Biochemist: The target is a type 1 glutamine amidotransferase-like domain-containing protein from Thermomonosporaceae, and the binder is a 78-residue miniprotein.
Target sequence: MTFLGARLFLGSAGLGALPAWLSSLPDVPRRAVLVPTAANPLPSAPFVRAAAELLRGEGLALDVLDLEGASGDGVRRVLDGAQVVFVTGGYPLFLLEHVRRSGFDRVAAPAVAEGSLAYVGISAGAALAGPDLRPLRGSDDPGTVDSTAGLGLVPFVVLPHRNRGRAARRG
Starting binder, our first parent sequence: MKIEDLKILKVKVKKLDDGSFVVSLTLEDKDGKKYEIFLQIDDDLAIMKPDDDKISKAEFSEKVLEAIYEEMEEEEEQ

Predicted complex (target, then binder):
Amino acid sequence: MTFLGARLFLGSAGLGALPAWLSSLPDVPRRAVLVPTAANPLPSAPFVRAAAELLRGEGLALDVLDLEGASGDGVRRVLDGAQVVFVTGGYPLFLLEHVRRSGFDRVAAPAVAEGSLAYVGISAGAALAGPDLRPLRGSDDPGTVDSTAGLGLVPFVVLPHRNRGRAARRG
Amino acid sequence: MKIEDLKILKVKVKKLDDGSFVVSLTLEDKDGKKYEIFLQIDDDLAIMKPDDDKISKAEFSEKVLEAIYEEMEEEEEQ
């Protein structure tokens, strides 16, 4: 039973504040799960390795959970007893497709909402925590979804790289 | 979480040496459950209200965003 509220760290690219945030959690985390699925369609994703190195450097035992092809039982087993889940960037609709197919949403979202699992989301992973990923739909995104609804863990949409794209469009 | 049942308990903003912002946001639902949301905002990050067919969700999201941006403006002035 937990009396803690939900705890989320959301960012666009930078991880500089993440070590301090992890240290601030009420219990020292021992196990983290890294979800790199959003990055699978990219030709290169060095930020996935960087996230893994950061988490291990903070002393966390790390399991990698690729949701592409994962079973619901597999997701439940990997997340059972984890204290932190880190969802990387990449293609947000591709991520959402596999979040739903694997049942990750049905396991992780309640655990985060109840405070038994801390959520770290970067870029696509930050957007996933929100109510709707429609603003992040890109023409290159290979994801196929019936609905763009996110996990609904925060009441706003986190939109990475918005200011950079907005400045370019003014040109 | 039901957005229309949330209230804002706390918004804190701090500017880091590299120019990015850290936002600490505490929300509470009708049952007293707290949501501790930590944002690391670079120049590239935006927070926006959802495309929502219910006016109450849009209004709450706007209140959260206004509170965050007001605190960011105060922090920049220092």
The structures and binding effects here are all calculated; none is measured. The first variant pairs Q40->D with I47->V. On the binder's strand 3, Q40 lies against the target's F9, its side chain hydrogen-bonds to the backbone of A17, and its backbone pairs with L10. I47, on strand 4, touches the target's F156. Would these mutations help or hurt the interaction with the target?

Structural biologist: Hurt: predicted binding is worse, so the parent sequence stays. D40 keeps only the backbone bond to L10, and V47 makes just slight contact with V157. Both new side chains are shorter, which probably costs reach, but the pair can't be separated.

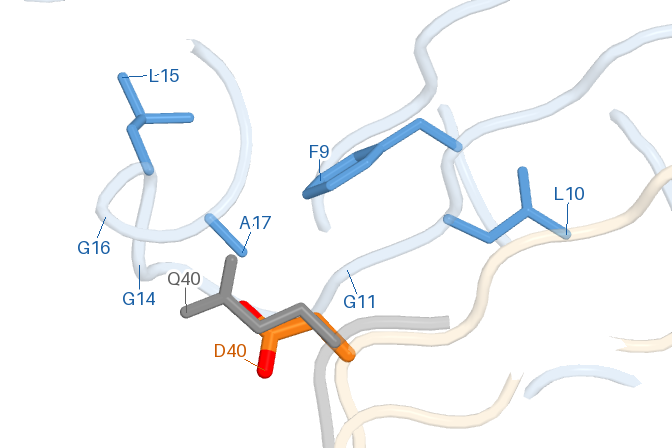
Close-up of Q40->D, with the old side chain gray, the new one orange and target residues, including F9, L10 and A17, blue. The close-ups each come from a single predicted structure, whose polar contacts are dashed; a bond that most other predictions lack is treated as absent in the text.

Biochemist: Next, I37->L with F38->M, neighbors on strand 3. I37 touches the target's V154; F38 sits among F9, A17 and W21, and its backbone bonds to L8 and L10. Straight answer: is this pair bad news for binding?

Structural biologist: Yes, predicted binding suffers, and the parent sequence is unchanged. L37 reaches the target's L8, L10 and F156, while M38 keeps everything but A17. Elsewhere, the binder's L25, L27 and S61 lose contacts with F156 and P155, which may outweigh what L37 gains.

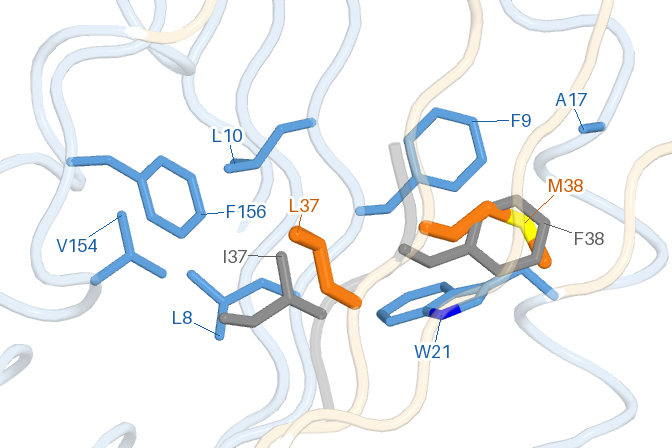
Close-up of I37->L and F38->M beside the target's L8, F9, W21, V154 and F156.

Biochemist: Now F38->W, plus D43->H in a loop where D43 has no steady target contact. F38 still covers the target's F9, A17 and W21. Does this variant reduce binding to the target?

Structural biologist: No, predicted binding holds, though without a gain, so the parent sequence stays. W38 touches the target's F9, A20, W21 and S24 and keeps the backbone bonds; H43 touches nothing steadily. Tryptophan is also large and aromatic, which probably lets it stand in for phenylalanine.

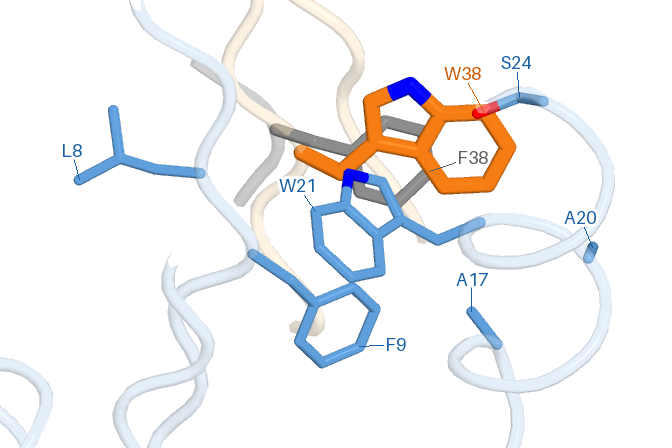
Close-up of F38->W with the target's F9, A17, A20, W21 and S24.

Biochemist: Q40->N comes with D42->L. Q40 has the F9, L10 and A17 contacts described earlier, and D42, in the following loop, hydrogen-bonds to the target's S12. Does this variant retain less affinity for the target than the parent sequence?

Structural biologist: Yes, it is predicted to retain far less, and neither mutation is kept. The model doesn't settle on a reliable bound arrangement, so there are no new contacts to explain the drop or to divide the blame.

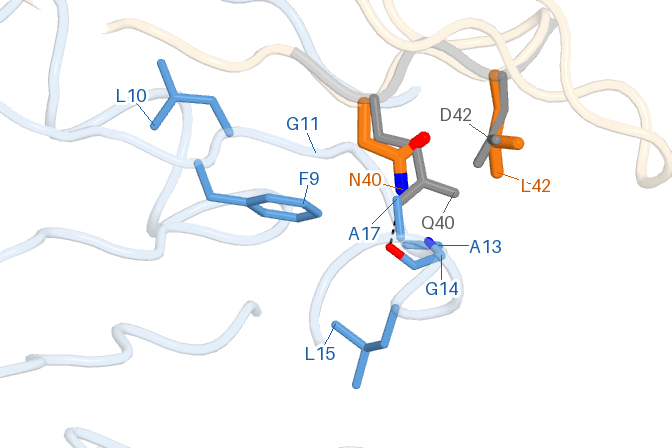
Close-up of Q40->N and D42->L near the target's F9, L10, G14 and A17.

Biochemist: D44->G and I47->L are next. D44, in the loop before strand 4, makes backbone bonds to the target's H161 and R162; I47 touches F156. Tell me whether the variant gains or loses affinity for the target.

Structural biologist: It gains predicted affinity, and both mutations enter the parent sequence. G44 keeps the backbone bond to H161 only, while L47 touches V158 as well as F156. That extra oily contact may help, but the two changes come together.

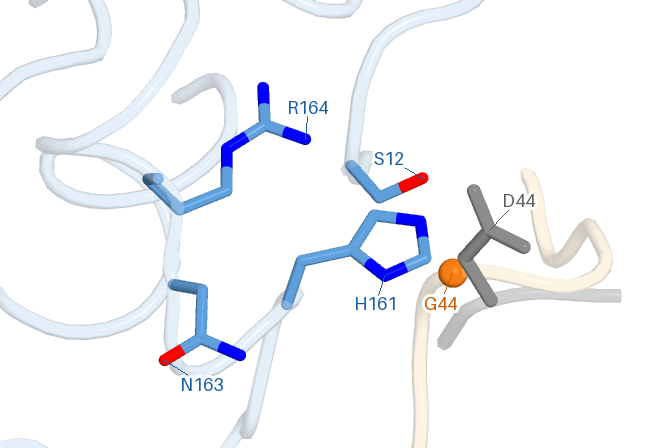
Close-up of D44->G with the target's S12, H161, N163 and R164.

Biochemist: A triple: K33->R, L45->D and P50->Q. K33's side chain bonds to the target's A113 backbone, L45 on strand 4 touches G11, S12, V158 and P160, and P50 meets P131. Would this variant outcompete the parent sequence for the target?

Structural biologist: No, plausibly it would lose, and by a wide predicted margin; the parent sequence stays. The binder shifts on the target. R33 has only a faint contact with A113, D45 bonds to S12, and Q50 still meets P131. Swapping L45's oily contacts for a polar one may be a poor trade in this combination, though any of the three could contribute.

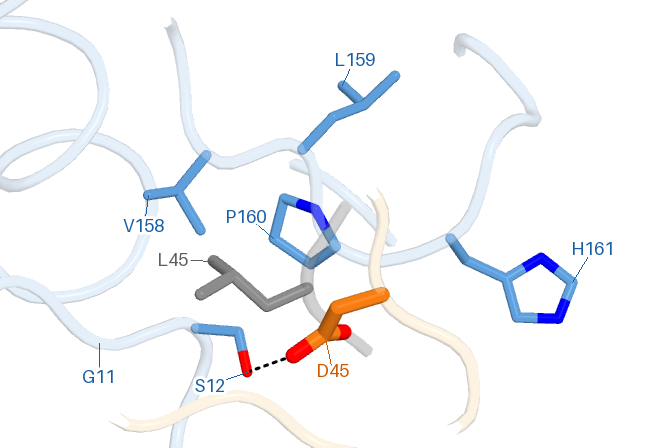
Close-up of L45->D with the target's G11, S12, V158 and P160.

Biochemist: E36->Q and F38->Y, both on strand 3. E36 lies against the target's R7, with backbone bonds to A6 and L8; F38 covers F9, A17 and W21. Would they help or hurt the interaction?

Structural biologist: Hurt, and badly, by prediction; neither is kept. Q36 retains its contacts, and Y38 misses only A17, so the contacts don't account for so large a drop. Tyrosine's polar hydroxyl in an oily spot is one suspect, but E36->Q isn't cleared.

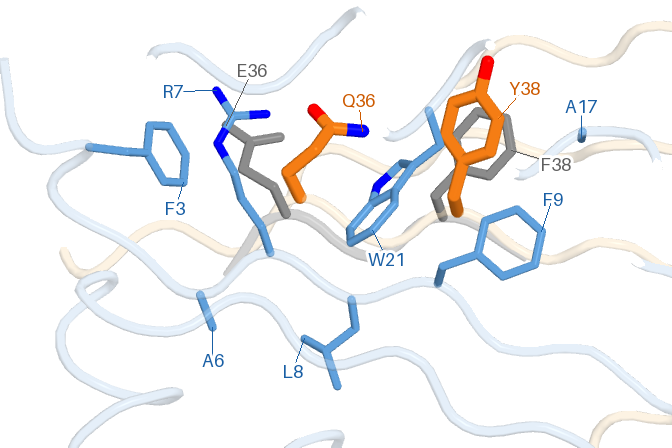
Close-up of E36->Q and F38->Y with the target's R7, F9, A17 and W21.

Biochemist: What about K33->W with F38->L? K33 bonds to the target's A113 backbone, and F38 has the same three neighbors. Is this pair bad news for binding?

Structural biologist: No, it's neutral news: predicted binding is about the same, and the parent sequence stays. W33 keeps the A113 bond and also touches L4, G5 and E114. L38 still meets F9 and W21 but not A17. W33's added contacts may offset the smaller side chain at 38.

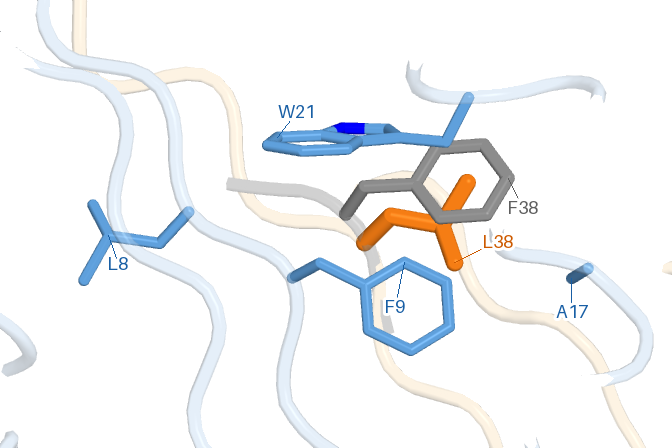
Close-up of F38->L with the target's L8, F9, A17 and W21.

Biochemist: Another triple: I37->Y, M48->L and F60->I. I37 touches the target's V154. M48, on strand 4, touches P135, V157 and L159, with a backbone bond to V157. F60, in a loop, touches P155. Does this reduce binding to the target?

Structural biologist: No, predicted binding holds, but nothing is carried forward. Y37 touches L8, L153, V154 and P155, and its side chain bonds to the backbone of L153. L48 keeps L159 and the backbone bond, while I60 has no steady contact. Gains at 37 may balance losses at the other two.

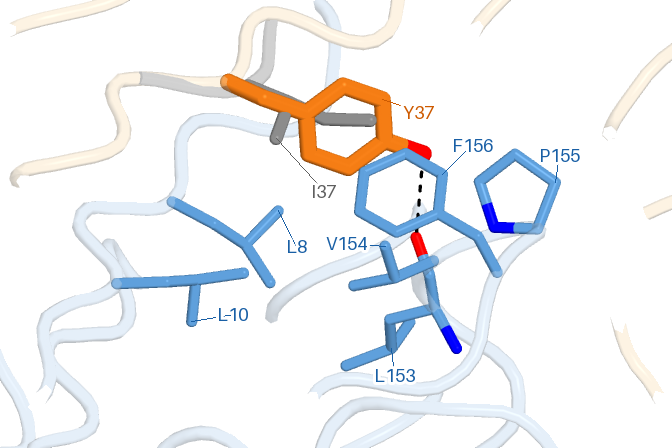
Close-up of I37->Y with the target's L8, L153, V154 and P155.

Biochemist: I37->L returns, this time with V64->D. V64, on helix 2, touches the target's F156, and I37 touches V154. Does this variant retain less affinity than the parent sequence?

Structural biologist: Yes, far less by prediction, so the parent sequence stays. The pose shifts; L37 touches L8 and F156, but D64 has no steady contact. Placing a charge near aromatic F156 is a likely cost, though I37->L may share it.

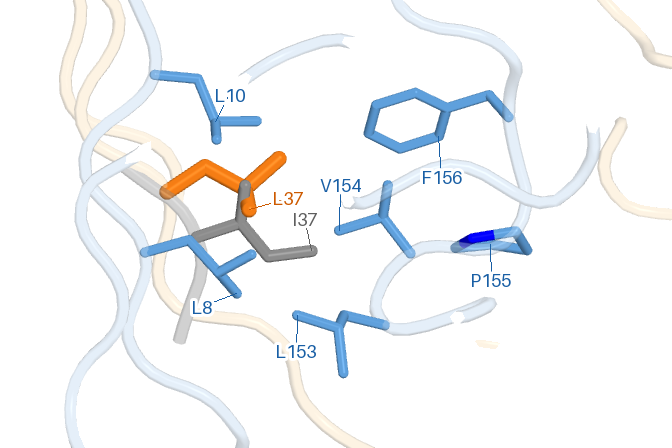
Close-up of I37->L with the target's L8, V154, P155 and F156.

Biochemist: Now Y35->I, E36->F and A46->E. Y35 touches the target's A6, and E36 touches R7 and bonds through its backbone to A6 and L8. A46, on strand 4, has a backbone bond to L159. Does the variant gain or lose affinity?

Structural biologist: It gains predicted affinity, and all three mutations join the parent sequence. I35 and F36 keep their predecessors' contacts, while E46 adds contact with L159 and R162. E46's negative charge probably suits positive R162, but the triple doesn't isolate it.

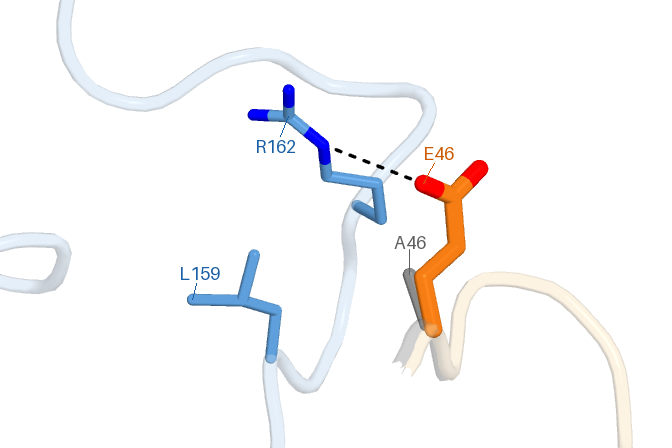
Close-up of A46->E with the target's L159 and R162.

Biochemist: L45->K and L47->D put charges on strand 4. L45 touches the target's G11, S12 and V158; L47 touches F156 and V158. Would this variant outcompete the parent sequence?

Structural biologist: Plausibly not; they look evenly matched in the predictions, and the parent sequence stays. The pose shifts. K45 has no steady contact, but D47 bonds to S12 and pairs through its backbone with L159, while Q40 picks up S12, G14 and L15. These new contacts may make up for the lost oily ones.

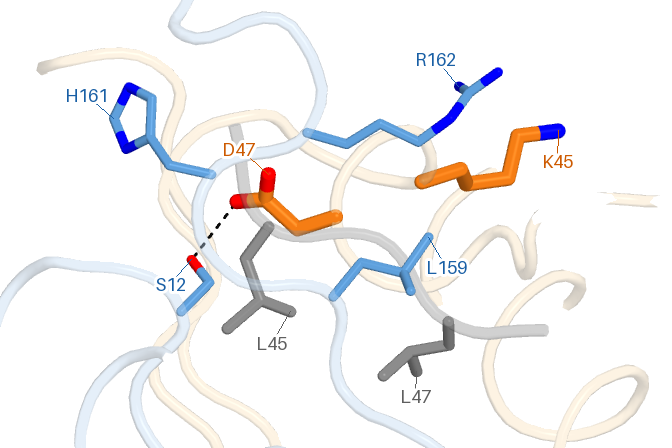
Close-up of L45->K and L47->D, with the old binder laid onto the new pose, near the target's S12, L159 and R162.

Biochemist: I37->F, L45->Y and L47->K change three oily positions. I37 touches the target's V154, and the two leucines have the contacts just described. Help or hurt?

Structural biologist: Hurt, severely, in the predictions; none is kept. The pose shifts again. F37 touches L10, V154 and F156, but Y45 and K47 have no steady contact. Losing the leucines' contacts can't be the whole story, since the previous variant loses them too and holds.

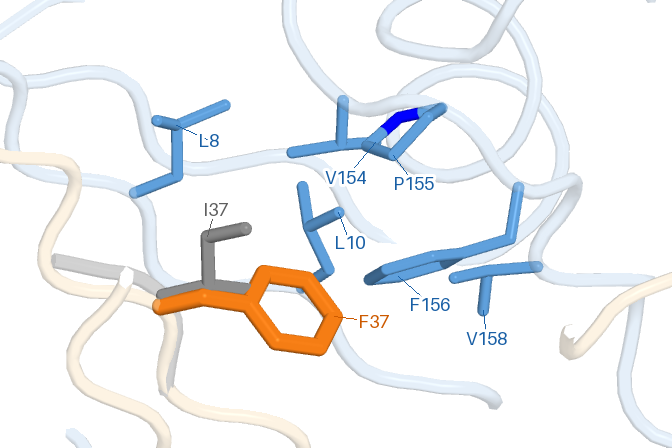
Close-up of I37->F with the target's L10, V154, F156 and V158.

Biochemist: F36->E and G44->D restore two starting residues, and F60->Q joins them. F36 touches the target's R7, G44 makes backbone bonds to H161 and R162, and F60 touches P155. Is this bad news for binding?

Structural biologist: No, neutral news: predicted binding is about the same, and the parent sequence stays. E36 keeps F36's contacts, D44 keeps the H161 bond, and Q60 has no steady contact. Glutamate's negative charge beside positive R7 may serve about as well as phenylalanine there.

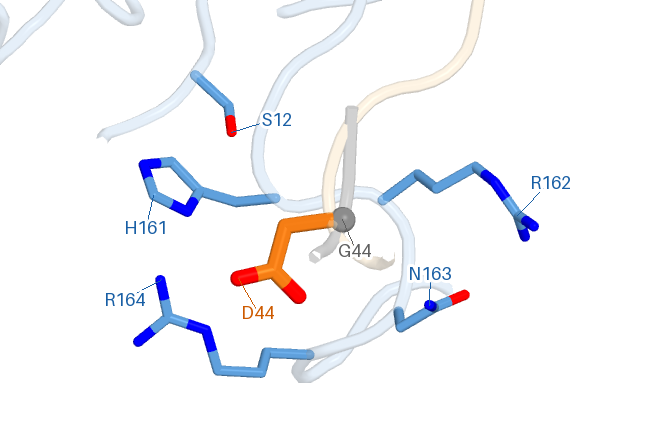
Close-up of G44->D with the target's S12, H161, R162 and N163.

Biochemist: I3->F and I35->F next. I3, in the binder's first loop, touches the target's P155; I35, on strand 3, touches A6. Does the pair reduce binding?

Structural biologist: No, it increases it, by prediction, and both mutations are carried forward. The binder's F3 now touches G152, V154 and P155, while F35 stays on A6. Phenylalanine's larger surface at position 3 probably helps, though F35 may contribute. The gain comes despite losing a salt bridge between the binder's D51 and the target's R134.

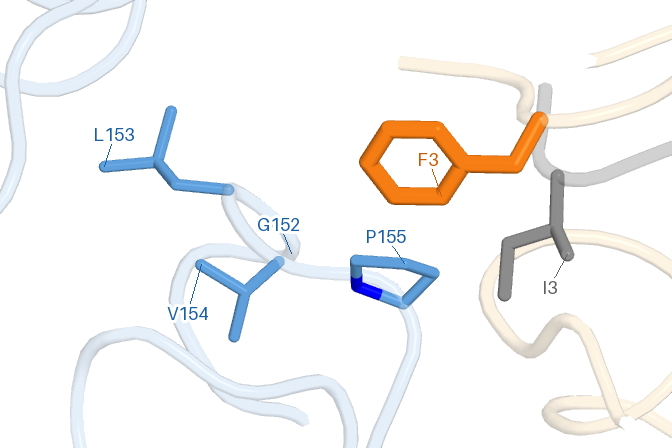
Close-up of I3->F with the target's G152, V154 and P155.

Biochemist: Last, F36->D and Q40->D. F36 touches the target's R7 and bonds through its backbone to A6 and L8. Q40 has its backbone bond to L10 and its side-chain bond to A17's backbone. Does this variant retain less affinity than the parent sequence?

Structural biologist: Yes, far less by prediction, so neither is kept. D36 leaves R7 for the target's own F3, and D40 keeps only the L10 bond. Aspartate is shorter than glutamine, which likely explains the lost A17 bond, but F36->D may also do harm.

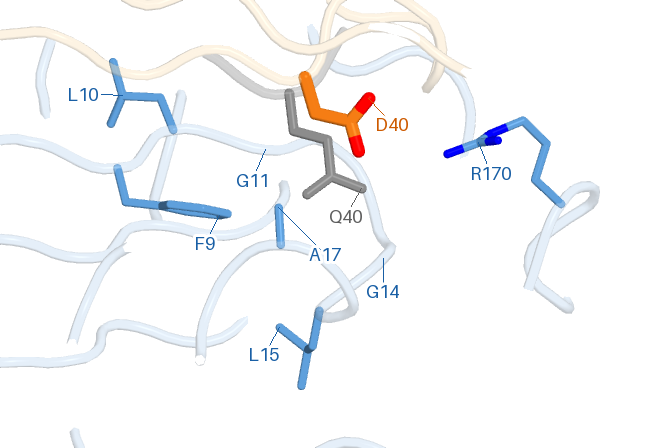
Close-up of Q40->D with the target's F9, L10, L15 and A17.

Biochemist: Which sequence finishes best?

Structural biologist: The parent sequence with F3, F35, F36, G44, E46 and L47, which is predicted to bind far better than the starting binder.
Final binder: MKFEDLKILKVKVKKLDDGSFVVSLTLEDKDGKKFFIFLQIDDGLELMKPDDDKISKAEFSEKVLEAIYEEMEEEEEQ

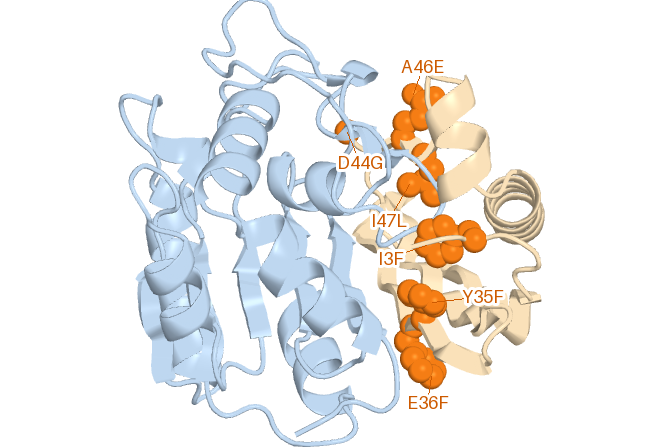
The whole final complex, with the target pale blue, the binder pale orange and the side chains that differ from the start as orange spheres.

Biochemist: So what does this target want from a binder?

Structural biologist: The predictions favor a strand 3 that pairs by backbone with the target's A6, L8 and L10. Position 38 wants an oily side chain against F9 and W21: phenylalanine, tryptophan and leucine all hold up, while methionine and tyrosine appear only in losing pairs. Isoleucine suits 37; tyrosine is tolerated, but leucine and phenylalanine sit in losing variants despite touching more. Keep glutamine at 40, since every variant replacing it falls, though always with a partner mutation. At 36, phenylalanine or glutamate works; aspartate and glutamine appear in losers.

On strand 4, leucines at 45 and 47 suit V158 and F156. Polar replacements there are risky rather than always harmful, as K45 with D47 shows. Glutamate at 46 fits near R162, and phenylalanine at 3 covers V154 and P155. Position 60 looks forgiving. Avoid a charge at 64, facing F156, and don't count contacts alone: several losing variants gain some.